Mutations in a minibinder directed at a bacterial glutaredoxin

Target, bacterial glutaredoxin: MNPTHEKIENMLNQHSVVLFMKGTPQAPQCGFSARATAILQDLGVEFHTVNVLEDQEIREGIKAYGNWPTIPQLYVKKQLVGGSDIMMEMYQTGELKDLFKA

Starting design, a 73-residue minibinder: MSEQDEILAILREISQLLRKPSLSSEDRERITRLLAAAKRLHASLKASATTEGQRQFVAMIERRIEYRVKKFQ

Structure prediction before any mutation:
Amino acid sequence: MNPTHEKIENMLNQHSVVLFMKGTPQAPQCGFSARATAILQDLGVEFHTVNVLEDQEIREGIKAYGNWPTIPQLYVKKQLVGGSDIMMEMYQTGELKDLFKA
Amino acid sequence: MSEQDEILAILREISQLLRKPSLSSEDRERITRLLAAAKRLHASLKASATTEGQRQFVAMIERRIEYRVKKFQ
């Protein structure tokens, strides 16, 4: 396991809900990250954010870690949930709400 | 289209059909075929997964298939 993957795993071990995003919830730096943030805020979920614009190694490493090519990425209990499009689909169908009830 | 893109599209179509207020017999047959196709693609992706990232994706797909199976029942 390389040092970047270890760093990512440590973050996922410390928080049950982690959103890798561009920017912060208060100042998202792309529309996809803004939408992902808004979805989690609407659901009332507490979540930790990682601003990938502040860490190039994490920005590239997270794409390999989840085998997912884009930012944002949502992880719940250390498992990849998806990016902005999947979060929106799951939010619209109730699947995302159901995920957080378990 | 890659297998990853294909299975995501299949799962999206199942979700769209399940949102309908009522399902015709044709709708139910389509969902059945789509679930079977998703399960076949999932098994193929699982058998070829060699990296942690690939296993993360396969696990995510498994959970999404399971959710749709439960909703369809």
């Amino acid at each position: 396991m390389n040092p970047t993957h270890e760093k990512i795993e440590n973050m996922l071990n410390q928080h049950s809900v982690v959103l890798f995003m561009k920017g912060t919830p208060q100042a998202p730096q792309c529309g996809f990250s803004a939408r992902a943030t808004a979805i989690l805020q609407d659901l009332g979920v507490e979540f930790h954010t990682v601003n990938v614009l502040e860490d190039q190694e994490i920005r590239e490493g997270i794409k390999a870690y989840g085998n997912w090519p884009t930012i944002p990425q949502l992880y719940v209990k250390k498992q990849l949930v998806g990016g902005s499009d999947i979060m929106m689909e799951m939010y619209q169908t109730g699947e995302l709400k159901d995920l957080f009830k378990a | 289209m890659s297998e990853q893109d294909e299975i995501l599209a299949i799962l999206r179509e199942i979700s769209q059909l399940l949102r309908k207020p009522s399902l015709s017999s044709e709708d139910r047959e389509r969902i059945t075929r789509l679930l079977a196709a998703a399960k076949r693609l999932h098994a193929s992706l699982k058998a070829s997964a060699t990296t942690e990232g690939q296993r993360q994706f396969v696990a995510m797909i498994e959970r999404r298939i399971e959710y749709r199976v439960k909703k369809f029942q």

The site on the target comprises a helix end and loop (A64 to P69), a strand (Q79 to G82) and a helical stretch (D85 to D98), with E9 to one side. It combines nonpolar side chains, including W68, L80, V81 and I86, with the acidic E9, E89, E95 and D98. The binder meets it through helices 1 and 3. All structures and binding outcomes here come from computation, and none is an experimental measurement. Each trial mutates the template, meaning the best design up to that point, and is compared with it.

Trial 1. Q56R, in helix 3, is predicted to bind much better. The original glutamine hydrogen-bonds to the backbone of target K78 and L80. Arginine instead forms a salt bridge with target E9 and lies against target Y65, hydrogen-bonding to that residue's side chain and backbone. Its length and positive charge appear well suited to an acid with an aromatic ring nearby. This variant becomes the template.

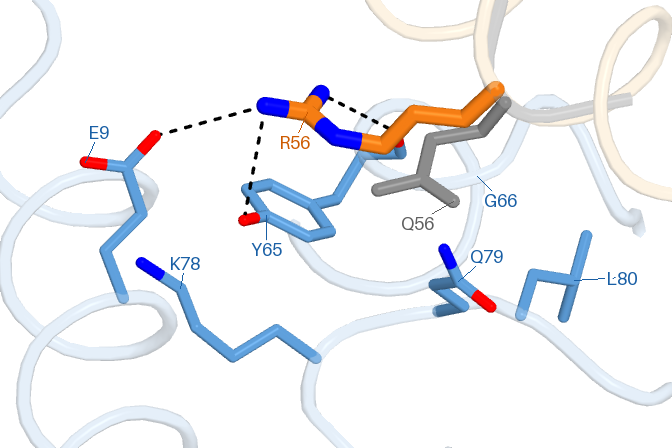
Q56R with target E9, Y65, K78 and L80, showing the old side chain in gray, the new one in orange and target residues in blue. The close-ups each come from a single predicted structure, whose polar contacts are dashed; a bond that most other predictions lack is treated as absent in the text.

Trial 2. E52V/G53N is predicted to impair binding severely. In the template, these helix 3 residues only graze the target, E52 at Y65 and G53 along A64 to N67. The variant has no reliably placed complex, so its contacts cannot be read. Asparagine may need more room than the glycine position offers, although valine could also contribute. Neither mutation is kept.

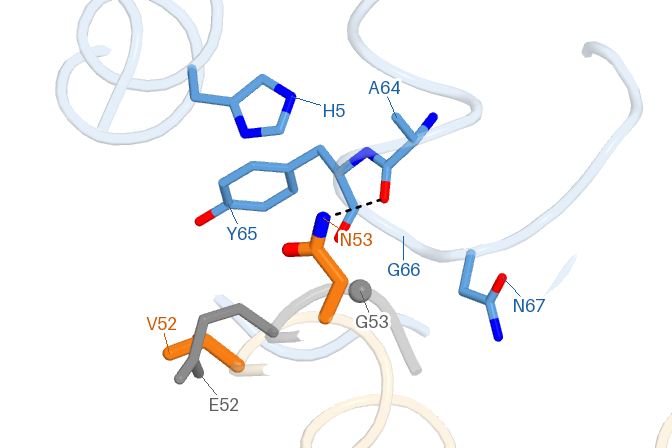
E52V/G53N near target A64, Y65, G66 and N67.

Trial 3. With L8N/E52N, the design is predicted to bind worse. L8, in helix 1, rests against target W68, whereas asparagine only skims W68 and I86. Position 52 stays in marginal contact with target Y65. Losing a nonpolar partner for the tryptophan is the likelier cause, though the mutations are not separated. The template stands.

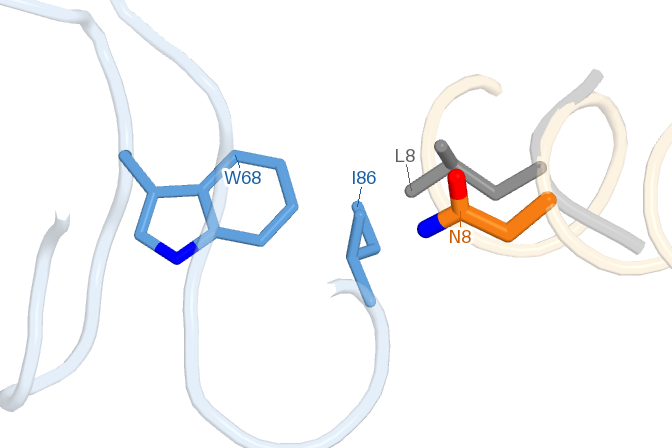
L8N beside target W68 and I86.

Trial 4. R63Y is predicted to bind much worse. This helix 3 arginine lies along target Q79 and hydrogen-bonds to the L80 backbone. Tyrosine contacts target E95 and L99 instead, with hydrogen bonds to their backbone. Binder R19 also loses target T93, and binder M60 loses target W68. The new contacts seem a poor exchange for a hold on the strand, and R63 is retained.

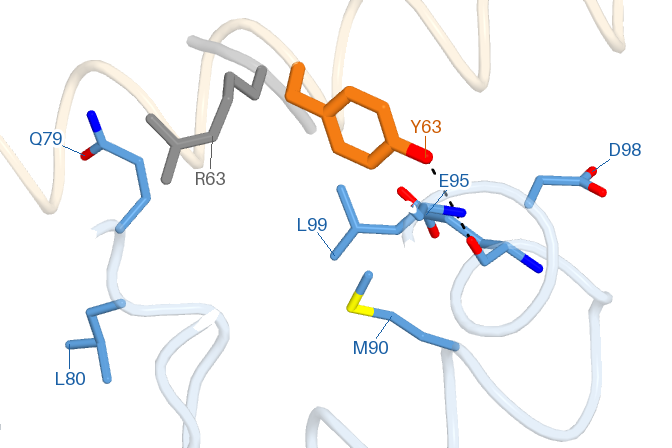
R63Y with target Q79, L80, E95 and L99.

Trial 5. Q4L, early in helix 1, is predicted to impair binding strongly. Glutamine just brushes target N67, and leucine makes no consistent contact. Binder L8, R19 and R64 lose their packing with target W68, T93 and I86, respectively, although R64 gains a salt bridge to E95. These changes suggest a shift in how the binder sits, but the local contacts do not explain it. The mutation is dropped.

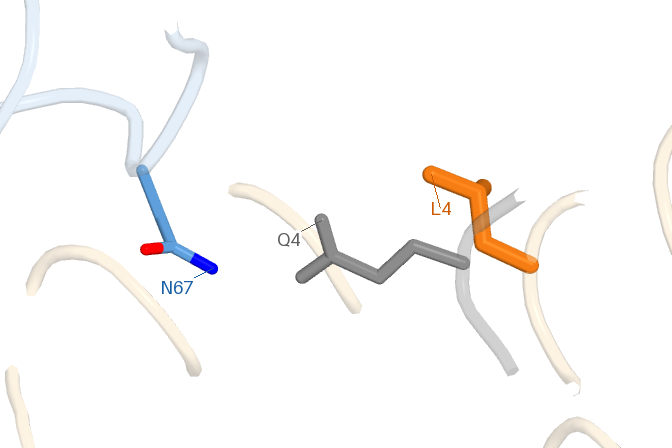
Q4L near target N67.

Trial 6. For G53Y, the design is again predicted to bind much worse. Glycine sits lightly against target A64 to N67, and with tyrosine no dependable binding arrangement emerges. Together with trial 2, this suggests that helix 3 passes too close to the target here to admit a sizeable side chain. G53 stays.

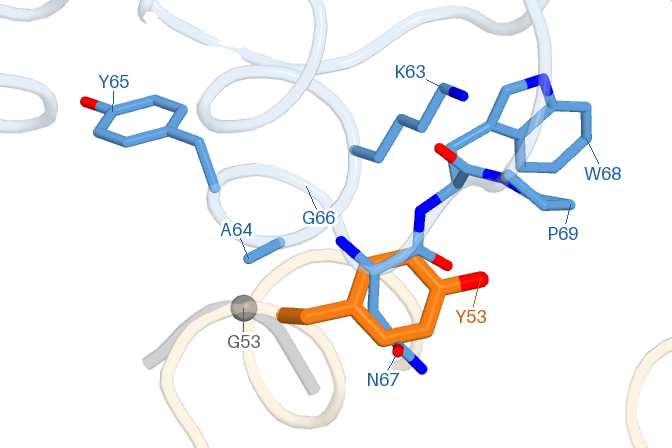
G53Y, laid onto the earlier design's pose, with target residues K63 to P69.

Trial 7. R56E/Y67R is predicted to impair binding greatly. The template's R56 engages target E9 and Y65, while its Y67, further along helix 3, lies against target E95 and D98 and hydrogen-bonds to D98. The variant's placement is uncertain. Reversing the charge near E9 and removing the aromatic ring are both plausible causes, and neither change is adopted.

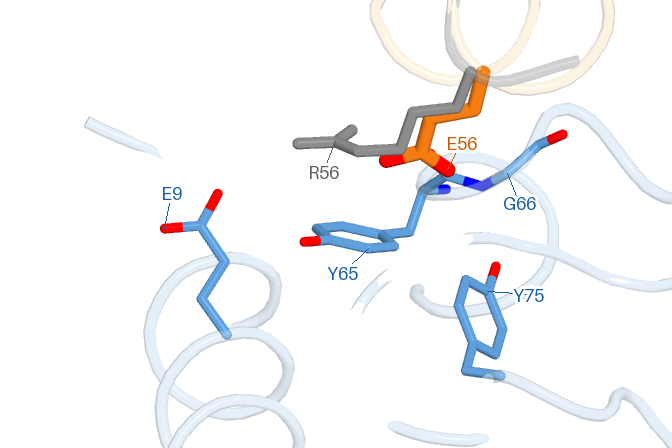
R56E, laid onto the earlier design's pose, near target E9 and Y65.

Trial 8. M60I/Y67R is also predicted to bind much worse, and yields no trustworthy complex. M60, in the middle of helix 3, nestles against target W68, L80 and V81, a surface that a shorter, branched isoleucine may fit poorly. However, Y67R again removes the tyrosine that meets target E95 and D98, so the loss cannot be assigned to M60I. The template is unchanged.

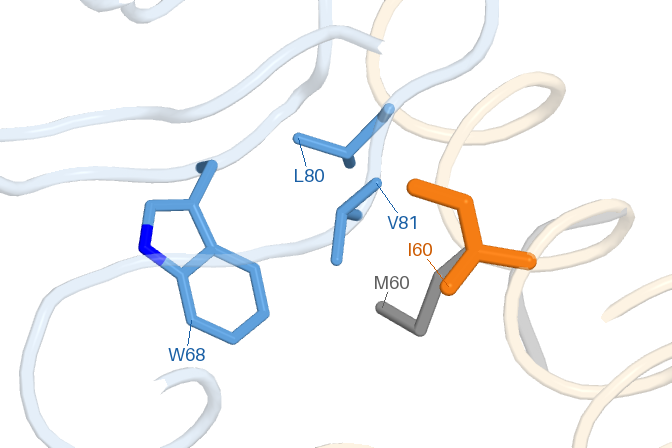
M60I, laid onto the earlier design's pose, with target W68, L80 and V81.

Trial 9. Q4R/F57N is predicted to improve binding. Where glutamine only grazed target N67, R4 hydrogen-bonds to its backbone and lies against W68. In helix 3, F57 gives up its contact with target W68, and N57 settles against target N67, hydrogen-bonding to it and to the G66 backbone. Binder L8 gains target I86 and binder R64 bridges to E95, while binder R19 and M60 lose packing with T93 and L80. The pair appears to satisfy the loop's polar groups while keeping W68 covered, though the separate contributions are unknown. Both mutations enter the template.

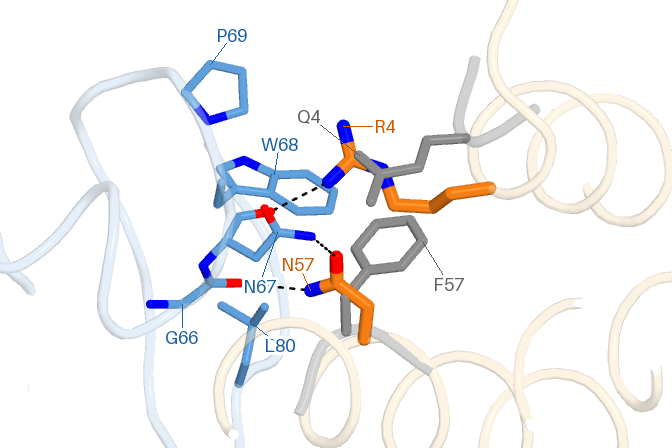
Q4R/F57N with target G66, N67 and W68.

Trial 10. E3L/R19L is predicted to leave binding about the same. Both positions are in helix 1, and position 3 has no lasting target contact in either form. R19 skims target Q92 and T93, whereas leucine sits against T93. This added packing brings no evident benefit here, and the pair is not kept.

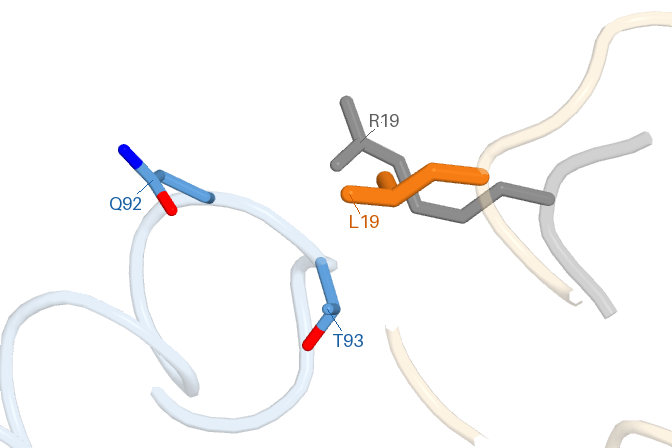
R19L beside target Q92 and T93.

Trial 11. R56Y/Y67F is predicted to bind much worse. Tyrosine at 56 cannot reproduce arginine's salt bridge with target E9, and phenylalanine at 67 lacks the hydroxyl to hydrogen-bond to target D98. Either loss could matter, but the complex is too uncertain to show new contacts. R56 and Y67 remain in the binder.

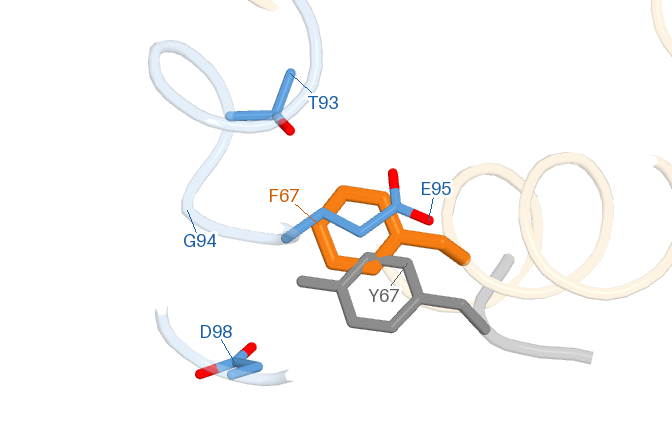
Y67F near target T93, G94, E95 and D98.

Trial 12. R64Y/R68I, in helix 3, is predicted to impair binding sharply. R64 touches target I86 and forms salt bridges with E89 and E95, while tyrosine merely rests against E95. Binder R68 also pairs with E95, and isoleucine makes no regular contact. Binder R19 gains a hydrogen bond to target Q92 and binder M60 regains L80. Removing both positive charges probably leaves this acidic patch poorly matched, and the variant is discarded.

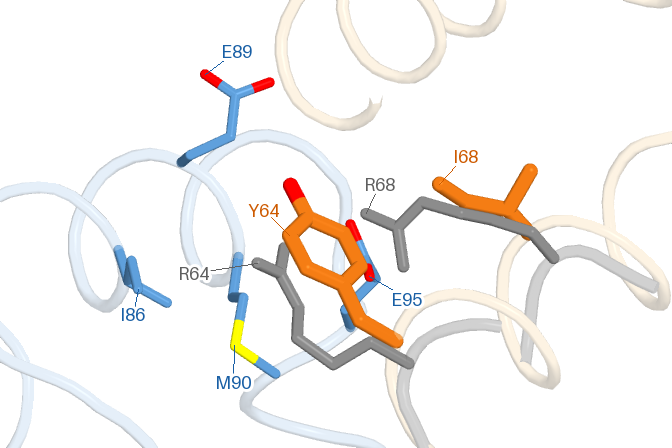
R64Y/R68I with target I86, E89, M90 and E95.

Trial 13. R56E alone is predicted to bind worse. Arginine's contacts with target E9 and Y65 disappear, and glutamate lies against target L80, hydrogen-bonding to its backbone much as the starting glutamine did. Binder R63 also loses its hydrogen bond to target Q79. The result supports a preference for positive charge near E9, and R56 is retained.

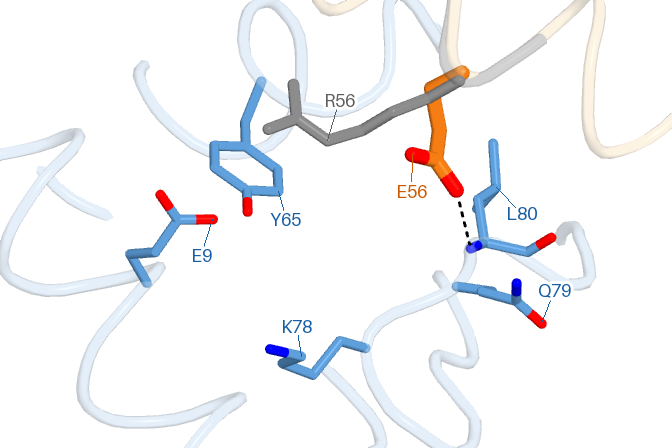
R56E with target E9, Y65, Q79 and L80.

Trial 14. S22E/A59I is predicted to have little effect on binding. Loop position 22 makes no sustained target contact before or after, and in helix 3 the larger I59 only just reaches target Q79, which alanine did not. Binder M60 gains target L80, but binder R63 loses its hydrogen bonds to Q79 and L80, and binder R64 its salt bridge to E89. The contacts do not explain why these losses are tolerated. The template stays as it is.

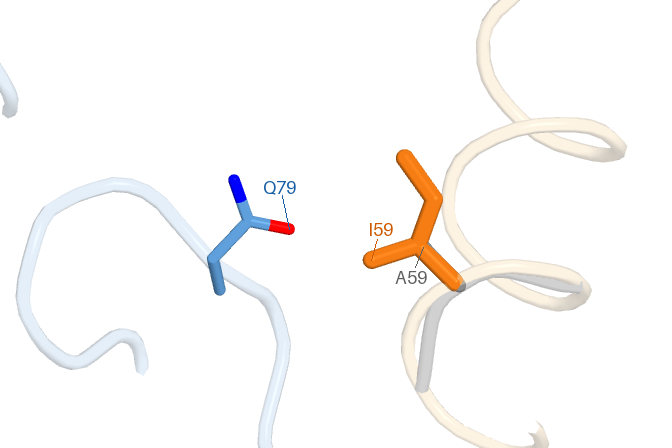
A59I near target Q79.

Trial 15. R12N, in helix 1, is predicted to impair binding. Arginine lies against target E89 and forms a salt bridge with it. The shorter, neutral asparagine still touches E89, which suggests that the charge pairing matters beyond simple contact. R12 is kept.

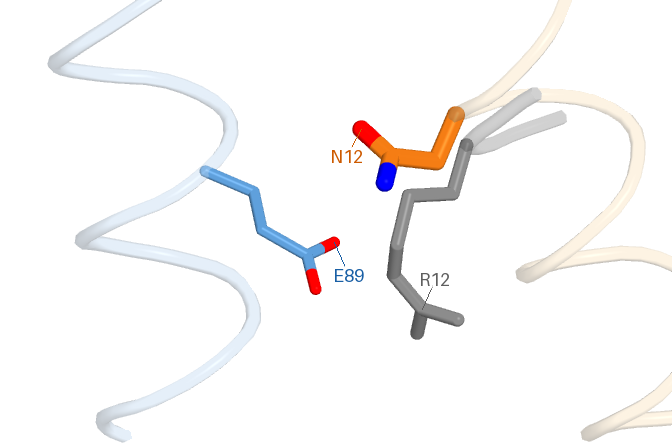
R12N beside target E89.

Trial 16. With M60F/R68V, the design is predicted to bind much worse. Methionine contacts target W68, whereas phenylalanine meets L80, V81 and I86 instead. Valine at 68 loses the salt bridge to target E95. Binder N57 also loses its packing with target N67, and binder R63 its hydrogen bond to the L80 backbone. The rigid ring may displace helix 3, but its effect is not isolated. Neither mutation is carried forward.

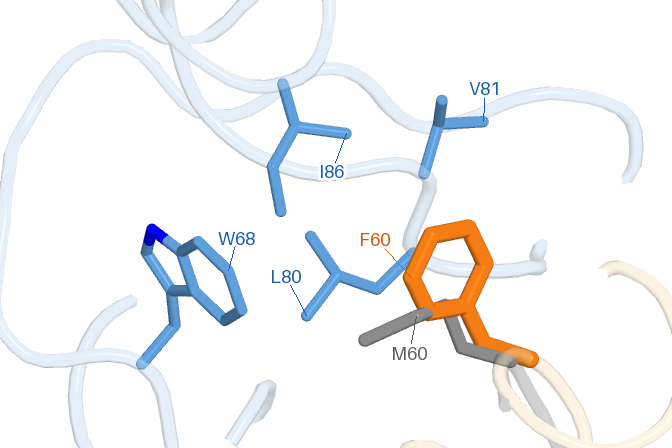
M60F with target W68, L80, V81 and I86.

Trial 17. R19L/R68L is predicted to bind better. L19 sits against target Q92 and T93, which arginine only skimmed. L68 gives up the salt bridge to target E95 and retains just a light touch, while binder R64 gains contact with target M90. The bridge from position 68 thus seems dispensable with R64 present. Because R19L was part of a neutral pair in trial 10, the gain may depend on R68L or on the combination. This variant becomes the template.

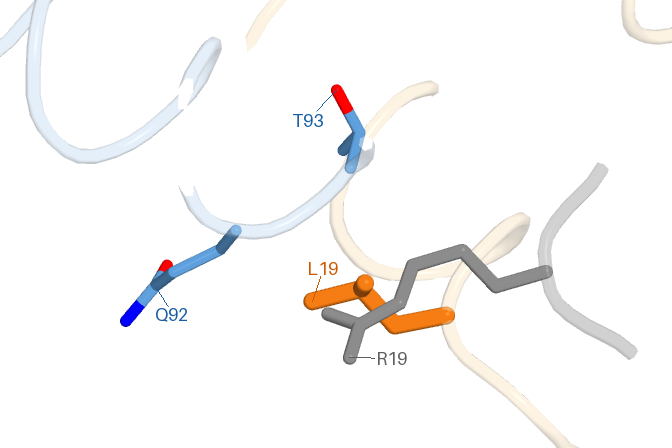
R19L against target Q92 and T93.

Trial 18. N57Y/Y67N is predicted to impair binding. Tyrosine at 57 exchanges hydrogen bonds with target G66 and N67 for packing against W68, resembling the starting phenylalanine. Asparagine at binder position 67 still touches target E95 but loses D98. Binder R4 gains a hydrogen bond to target N67 and binder K71 a salt bridge to D98, while binder L8 loses I86 and binder R63 its hydrogen bond to Q79. Either mutation's lost hydrogen bonding could explain the decline, and the template stands.

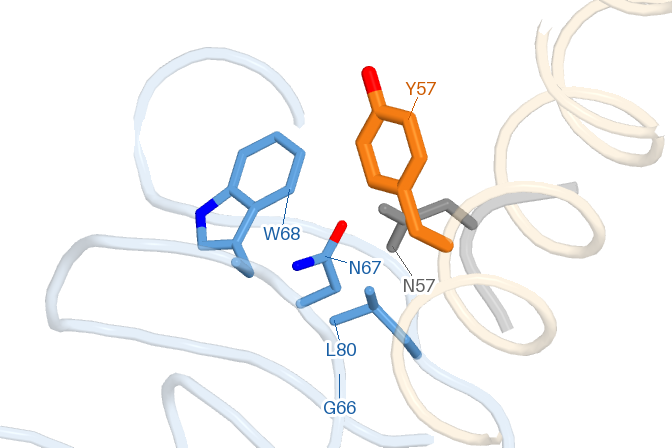
N57Y with target G66, N67 and W68.

Trial 19. S15K, in helix 1, is predicted to bind worse. Serine only brushes target T93, whereas lysine lies against it and forms a salt bridge with E95. However, binder L19 loses target Q92 and binder R64 loses M90. The longer side chain may disturb its neighbors enough to outweigh the new charge pair. S15 is retained.

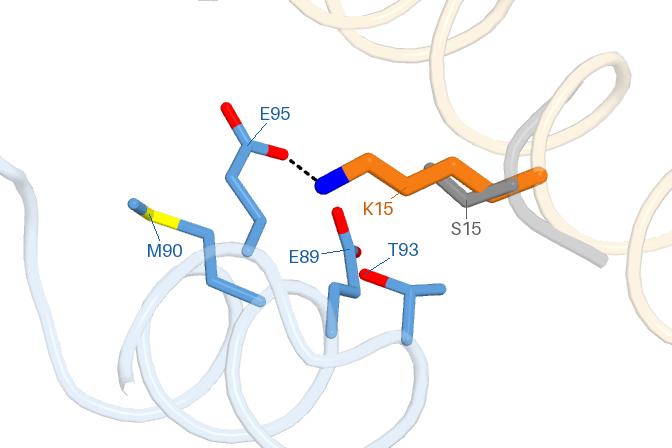
S15K with target E89, M90, T93 and E95.

The best design is that of trial 17. It carries Q4R/R19L/Q56R/F57N/R68L, has a confidently modelled interface and is predicted to bind much better than the starting design.

Final design: MSERDEILAILREISQLLLKPSLSSEDRERITRLLAAAKRLHASLKASATTEGQRRNVAMIERRIEYLVKKFQ

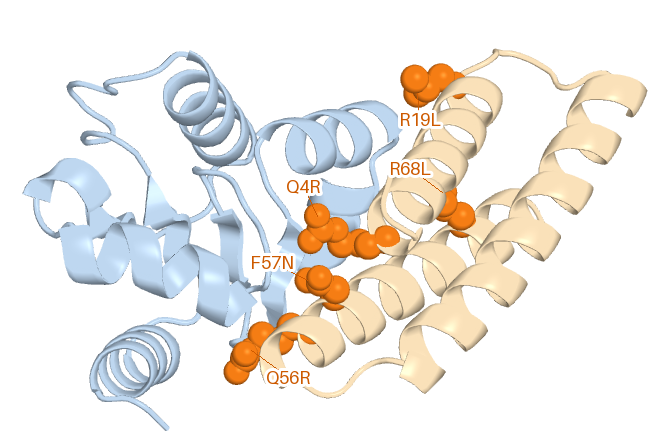
The whole final complex, with the target in pale blue, the binder in pale orange and side chains that differ from the start as orange spheres.

For this target, the predictions favor a nonpolar center bordered by well-placed polar and positive side chains. Binder L8 and the flexible M60 together cover target W68, L80, V81 and I86. The clearest support is for arginine at binder position 56, facing target E9 and Y65, at 63, along the Q79 and L80 strand, and at 12, facing E89. Evidence from paired mutations also favors R64 against target E89 and E95, Y67 with its hydroxyl at target D98, R4 and N57 at the target's G66 to W68 loop, and leucines at binder positions 19 and 68.

The predictions argue against replacing binder G53 with a bulky residue, placing leucine at 4 or tyrosine at 63, and removing the positive charge at 12 or 56. Branched or aromatic residues at 60 also fare poorly, though only alongside other mutations. Additional positive charge is not favored for its own sake, since lysine at 15 adds a salt bridge yet is predicted to impair binding.